# Tuning a minibinder against the shell protein PduT

The target was the bacterial microcompartment shell protein PduT from Citrobacter freundii.

Target sequence: MSQAIGILELTSIAKGMEAGDAMLKSANVNLLVSKTICPGKFLLMLGGDVGAVQQAIATGTSLAGDMLVDSLVLPNIHASVLPAISGLNSVDKRQAVGIVETWSVAACICAADRAVKASNVTLVRVHMAFGIGGKCYMVVAGDVSDVNNAVTVASESAGEKGLLVYRSVIPRPHESMWRQMVEG

Starting binder: GLSSEEIREKIEELKEMRKIMKENLVPLKKQEKKLENSDLKRGYLVIKRLIKFHKRMIPIFTEEIARLQN

All structures and effects on binding described here were a model's predictions, presumably reasonable but never measured.

## Step 1

The replacements were L to M at position 2, M to L at 17 and F to Y at 53. Binder L2 had no lasting contact, M17 touched target P39, and F53 lay against target T11, C38, G40 and K41.

The changes rendered the binder about as sticky as before in the model, so the starting design remained the template, the best so far. L17 shifted to target G131, while Y53 kept target T11 and K41 and hydrogen-bonded to the P39 backbone. Gains and losses may have cancelled.

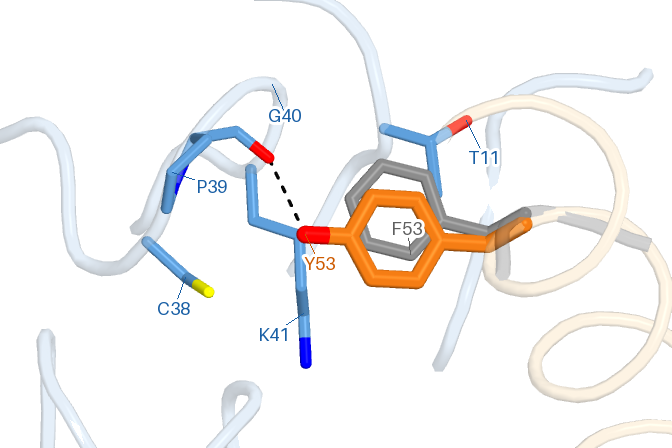
F to Y at position 53, with the old side chain gray, the new one orange, and target T11, C38, P39, G40 and K41 blue. Each close-up shows one of several predicted models, with close polar atoms joined by dashes; the text counts only contacts that most of the models share.

## Step 2

This step tried L to K at position 35, L to M at 50 and F to L at 53. Binder L35 had touched target G162, L50 target V69 and W103, and F53 the target's patch around C38.

The predicted association deteriorated, and the template stayed. K35 lost its contact, M50 lost target W103, and L53 held only target T11 and K41. Thinner nonpolar packing probably contributed.

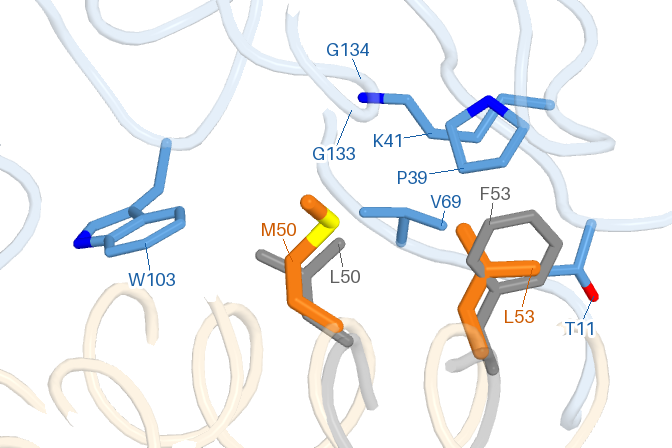
F to L at position 53 and L to M at 50, near target T11, K41, V69 and W103.

## Step 3

Next came E to L at position 13, N to M at 24, Q to N at 31 and L to M at 40. On the target, the old residues had respectively grazed F130, met W103 and hydrogen-bonded to K135, bonded to the G162 backbone, and leaned on E160.

The variant's predicted affinity fell sharply, and it was discarded. The model could not place it reliably. Methionine cannot replace asparagine's hydrogen bonding, and the shorter N31 may have fallen out of reach.

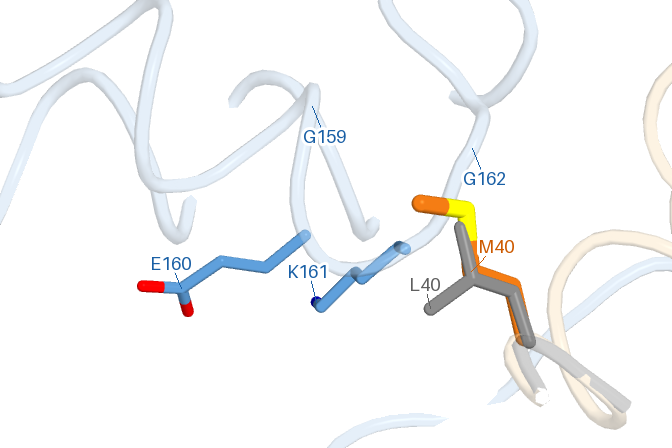
L to M at position 40, beside target E160 and K161.

## Step 4

The replacements were M to F at position 21, N to D at 24, E to A at 32 and L to I at 40. Binder M21 and E32 had no regular partners, N24 met target W103 and K135, and L40 touched target E160.

Together they made the modelled binder stickier, and it became the template. D24 kept target W103 and formed a salt bridge with K135, I40 reached target E160 and K161, and F21 brushed target C38 and G133. A32 stayed free. Pairing opposite charges plausibly helped, although no replacement was tested alone.

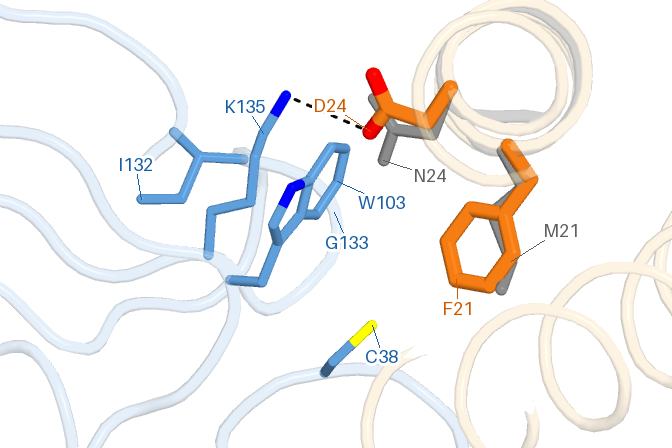
N to D at position 24 and M to F at 21, with target C38, W103, G133 and K135.

## Step 5

This step combined M to L at position 17, I to V at 20 and F to Y at 53. The old residues had rested on target P39, I132 and the patch around C38, respectively.

The computed association improved slightly, and all three were carried forward. L17 met target G131, V20 kept target I132, Y53 bonded to the target's P39 backbone, and F21 settled against target G133. Two of these replacements had appeared in step 1 without benefit, so V20 or the changed surroundings may have mattered.

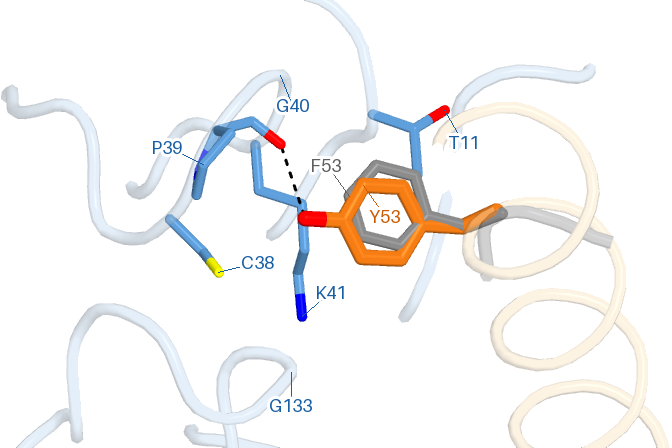
F to Y at position 53, among target T11, C38, P39 and K41.

## Step 6

Here the replacements were S to P at position 4, K to A at 30 and I to E at 60. None of the old residues consistently touched the target.

Predicted affinity increased slightly, and this variant became the template. The new residues also lacked steady partners, so contacts did not explain the gain. Proline near a helix start and glutamate on a surface might have suited the binder's own fold.

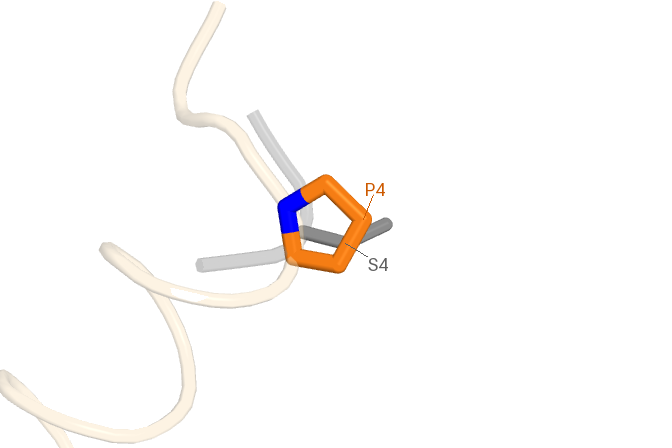
S to P at position 4, with no target residue close enough to draw.

## Step 7

The template received P to L at position 27, I to L at 40 and R to K at 42. Binder P27 had touched target W103 and I40 target K161, while R42 had no stable partner.

The binder was predicted to be about as sticky, so the template stood. L27 kept target W103, L40 moved to target E160, and K42 bonded to the target's S71 backbone. Binder E16 and L17 gained packing as V20 and F21 lost some, perhaps an even trade.

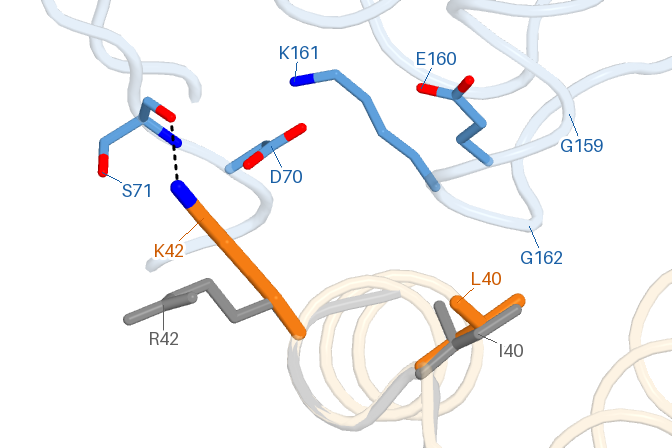
I to L at position 40 and R to K at 42, near target S71, E160 and K161.

## Step 8

This step tried Q to S at position 31, I to W at 47 and R to Q at 56. Binder Q31 and R56 had bonded to the target backbone at G162 and T11, and I47 had nestled against target W103 and L163.

The modelled association deteriorated badly, and the variant was dropped. No trustworthy arrangement emerged. Tryptophan may have overfilled the space beside target W103, and serine may have been too short to preserve glutamine's bond.

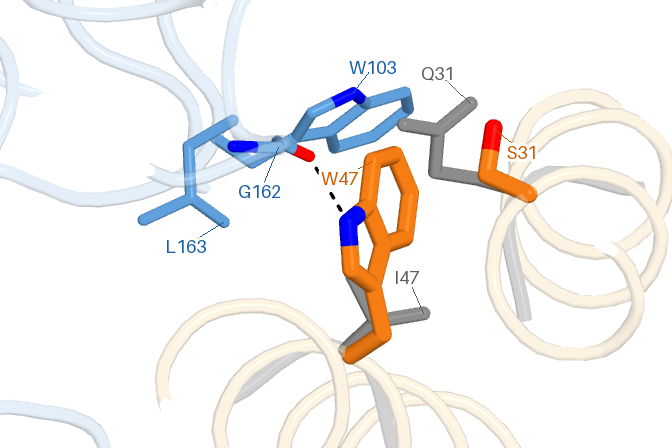
I to W at position 47 and Q to S at 31, with target W103, G162 and L163.

## Step 9

The replacements were L to H at position 17, K to R at 52 and R to Y at 56. Binder L17 had touched target G131, K52 had salt-bridged target D66, and R56 had bonded to target T11.

Predicted affinity was roughly maintained, and the template stayed. H17 touched target G131 and I132, R52 bonded to the target's D66 backbone, and Y56 lost contact. The bond from R56 therefore seemed dispensable, at least in this combination.

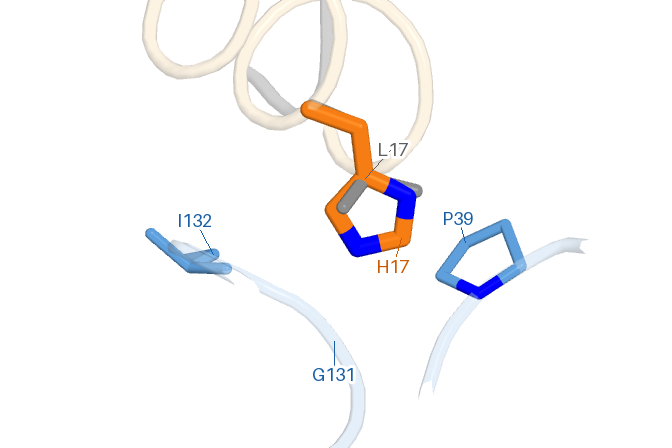
L to H at position 17, beside target P39, G131 and I132.

## Step 10

Next came L to M at position 2, L to W at 17 and I to L at 40. Binder L2 had been free, with L17 on target G131 and I40 on target K161.

These left the binder less sticky in the prediction and were not kept. M2 stayed free, W17 spread over target C38, P39, G131 and G133, and L40 met target E160. However, V20 lost target I132 and F21 lost target G133. The large ring may have displaced its neighbours, although the same losses had been tolerated in step 7.

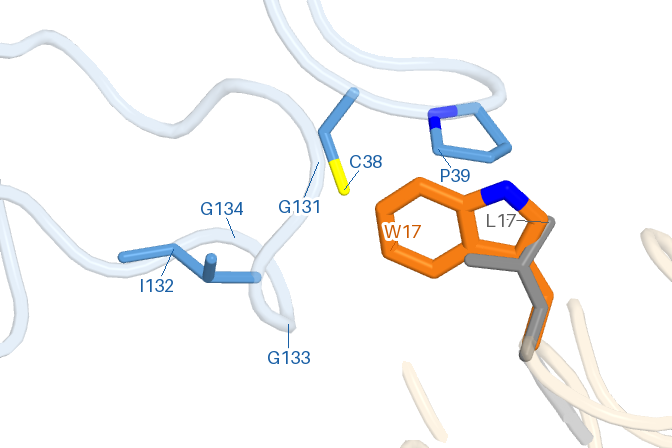
L to W at position 17, among target C38, P39, G131 and G133.

## Step 11

This step combined F to T at position 21, R to Y at 49 and L to Y at 50. Binder F21 had touched target C38 and G133, and L50 target V69 and W103. R49 had lain along target L68 and V69, bonding to the L68 backbone.

The predicted association weakened greatly, and the template was retained. With no dependable placement, the cause was uncertain. Two stiff tyrosine rings may have fitted poorly around target V69.

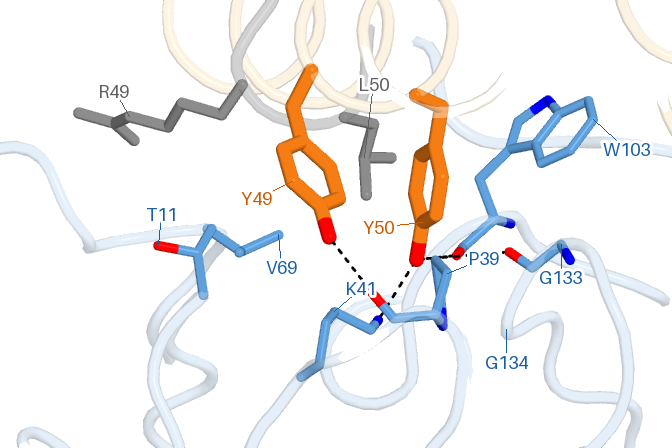
L to Y at position 50 and R to Y at 49, near target K41, V69 and W103.

## Step 12

The replacements were Q to L at position 31, G to W at 43 and R to F at 49. Binder Q31 and R49 had bonded to the target backbone at G162 and L68, while G43 had skimmed target K161 and L163.

Computed affinity dropped steeply, and the variant was set aside. Its position on the target was unresolved. Leucine and phenylalanine side chains cannot donate those hydrogen bonds, and tryptophan possibly lacked room where glycine had sat.

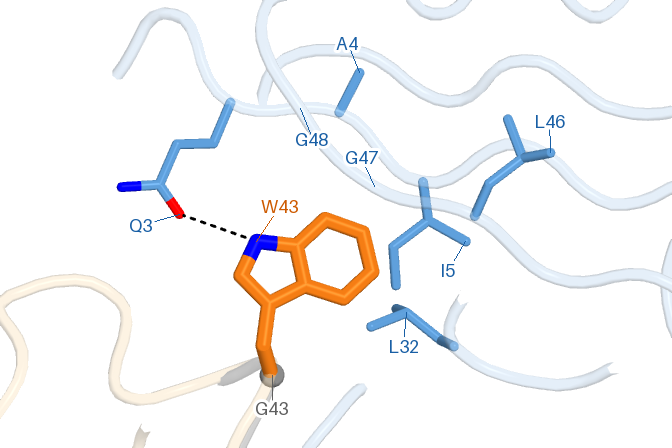
G to W at position 43, with the old binder laid onto the new pose near target Q3, I5, L32 and L46.

## Step 13

The template received D to V at position 24, P to F at 27, L to I at 28 and V to N at 46. The first three had all touched target W103, with D24 also pairing with target K135. V46 had touched target V69, D70 and L163.

The model rated this binder far less sticky, and it was rejected. No convincing complex formed. Likely costs included removing the salt bridge, reshaping the packing around target W103 and putting a polar amide against nonpolar side chains.

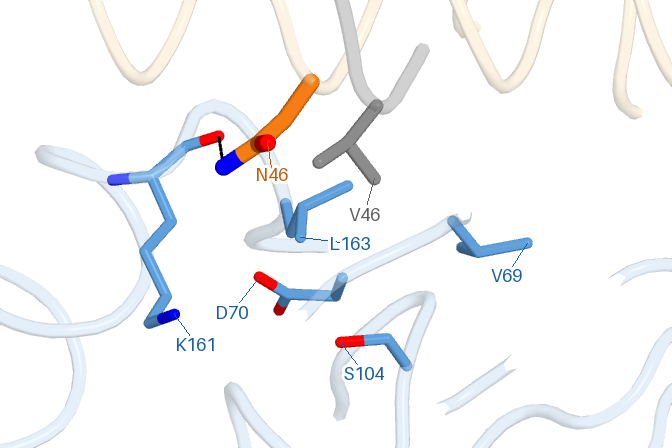
V to N at position 46, with target V69, D70 and L163.

## Step 14

This step tried L to N at position 35, V to L at 46 and Y to Q at 53. Binder L35 had met target G162; V46, target V69, D70 and L163; and Y53, target T11, P39 and K41.

The association was predicted to deteriorate, so the template stayed. N35 added a bond to the target's G162 backbone and L46 kept the same partners. Q53 preserved the bond to target P39 but lost K41, and binder V20, F21 and D24 also lost packing. Hydrogen bonds apparently did not make up for those losses.

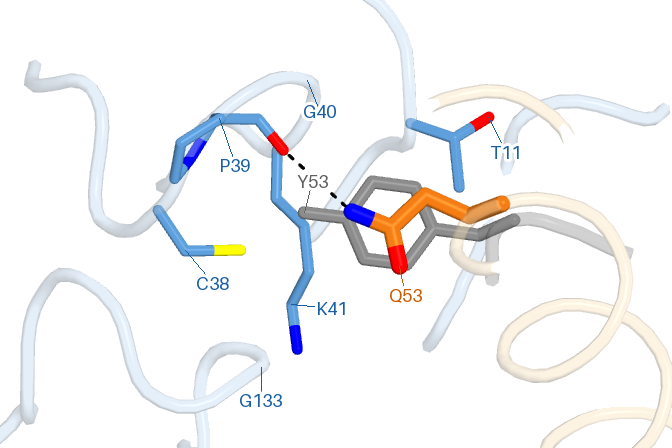
Y to Q at position 53, among target T11, P39 and K41.

## Step 15

The replacements were L to Y at position 17, P to L at 27 and E to K at 36. Binder L17 had touched target G131 and P27 target W103, while E36 had been free.

Expected affinity was about the same, leaving the template unchanged. Y17 lay against target P39 and I132, L27 kept target W103, and K36 found no partner. Positions 17 and 27 seemed to accommodate several shapes.

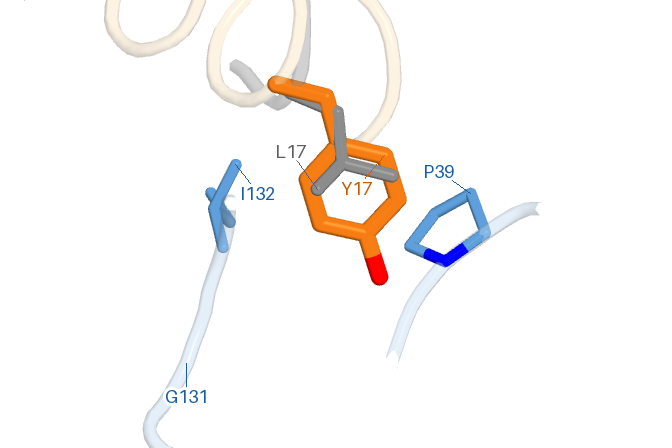
L to Y at position 17, beside target P39, G131 and I132.

## Step 16

Next came K to R at position 19, K to Q at 29, I to L at 40 and K to M at 48. Only I40 had made a lasting contact, with target K161.

The changes rendered the modelled binder less sticky and were dropped. L40 moved to target E160, and the other new residues stayed free. Binder R42 approached target K161, while V20 and D24 lost packing. Repulsion between the positive charges may have contributed.

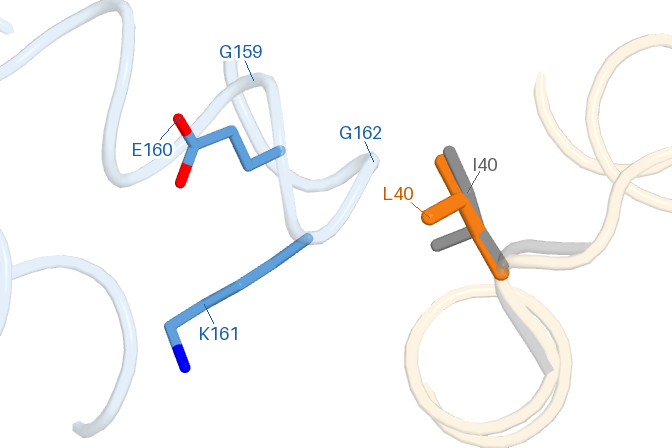
I to L at position 40, near target E160 and K161.

## Step 17

This step combined F to S at position 21, I to L at 40 and M to V at 57. Binder F21 had rested on target C38 and G133, I40 on target K161, and M57 on target P39.

The computed association worsened, and the template stood. S21 lost contact, L40 only skimmed target G159 through G162, and V57 scarcely reached target P39. The smaller side chains at 21 and 57 probably left gaps.

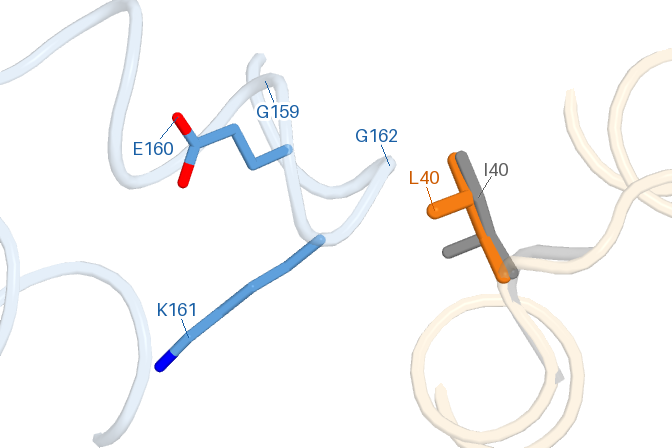
I to L at position 40, alongside target G159, E160, K161 and G162.

## Step 18

The replacements were D to N at position 24, Q to R at 31 and R to K at 42. Binder D24 had engaged target W103 and K135, Q31 had bonded to target G162, and R42 had been free.

Predicted affinity was roughly maintained, and the template was kept. N24 stayed on target W103 and hydrogen-bonded to K135 and the I132 backbone. R31 bonded to the target backbone at G162 and L164, and K42 salt-bridged target D70 and bonded to S71. These links may have offset the lost salt bridge at 24.

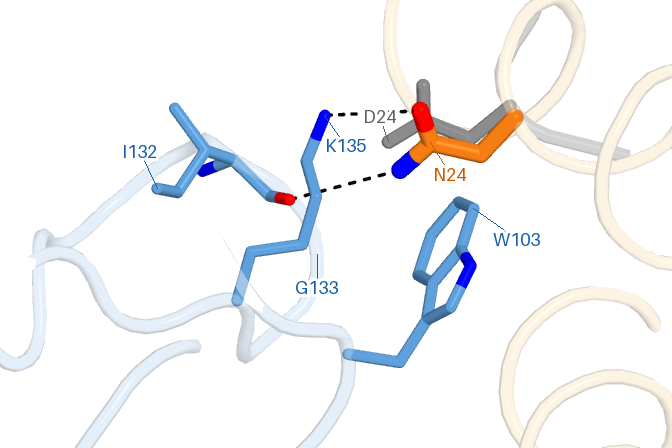
D to N at position 24, with target W103, I132 and K135.

## What the predictions favored

The best design was the template from step 6, carrying the replacements of steps 4, 5 and 6. It was predicted to bind far better than the start, with moderate confidence in its interface.

Final binder: GLSPEEIREKIEELKELRKVFKEDLVPLKAQAKKLENSDIKRGYLVIKRLIKYHKRMIPEFTEEIARLQN

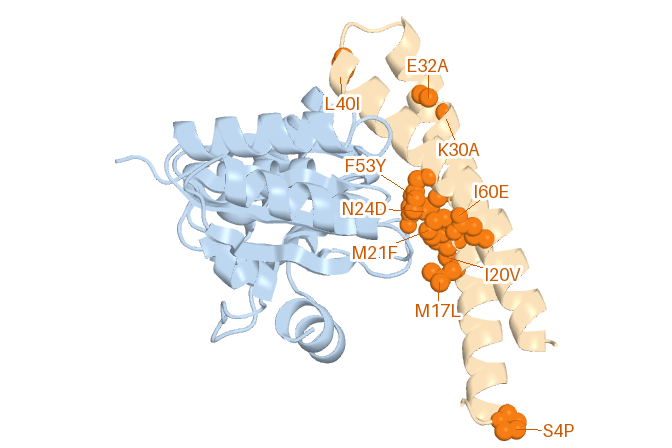
The whole final complex, with the target pale blue, the binder pale orange and side chains that differ from the start as orange spheres.

Because replacements always came in groups, preferences at single positions remained inferences. The predictions favored compact nonpolar side chains at binder positions 27, 28, 46, 47 and 50, covering target W103, V69 and L163. Around target C38, P39 and K41, they favored aromatic rings at binder positions 21 and 53, supported by M57 and F61. Binder L17 and V20 covered target G131 and I132, while L35 and I40 covered target G162 and K161.

Among polar contacts, the model favored D or N at binder position 24 facing target K135, a long hydrogen-bond donor (Q or R) at 31 for the target's G162 backbone, and R at 49 for the target's L68 backbone. Binder positions 17, 52 and 56 appeared more forgiving.

The predictions argued against bulky rings at binder positions 43, 47, 49 and 50, tryptophan at 17, nonpolar residues at 24, a polar residue at 46, and smaller side chains at 21, 53 and 57.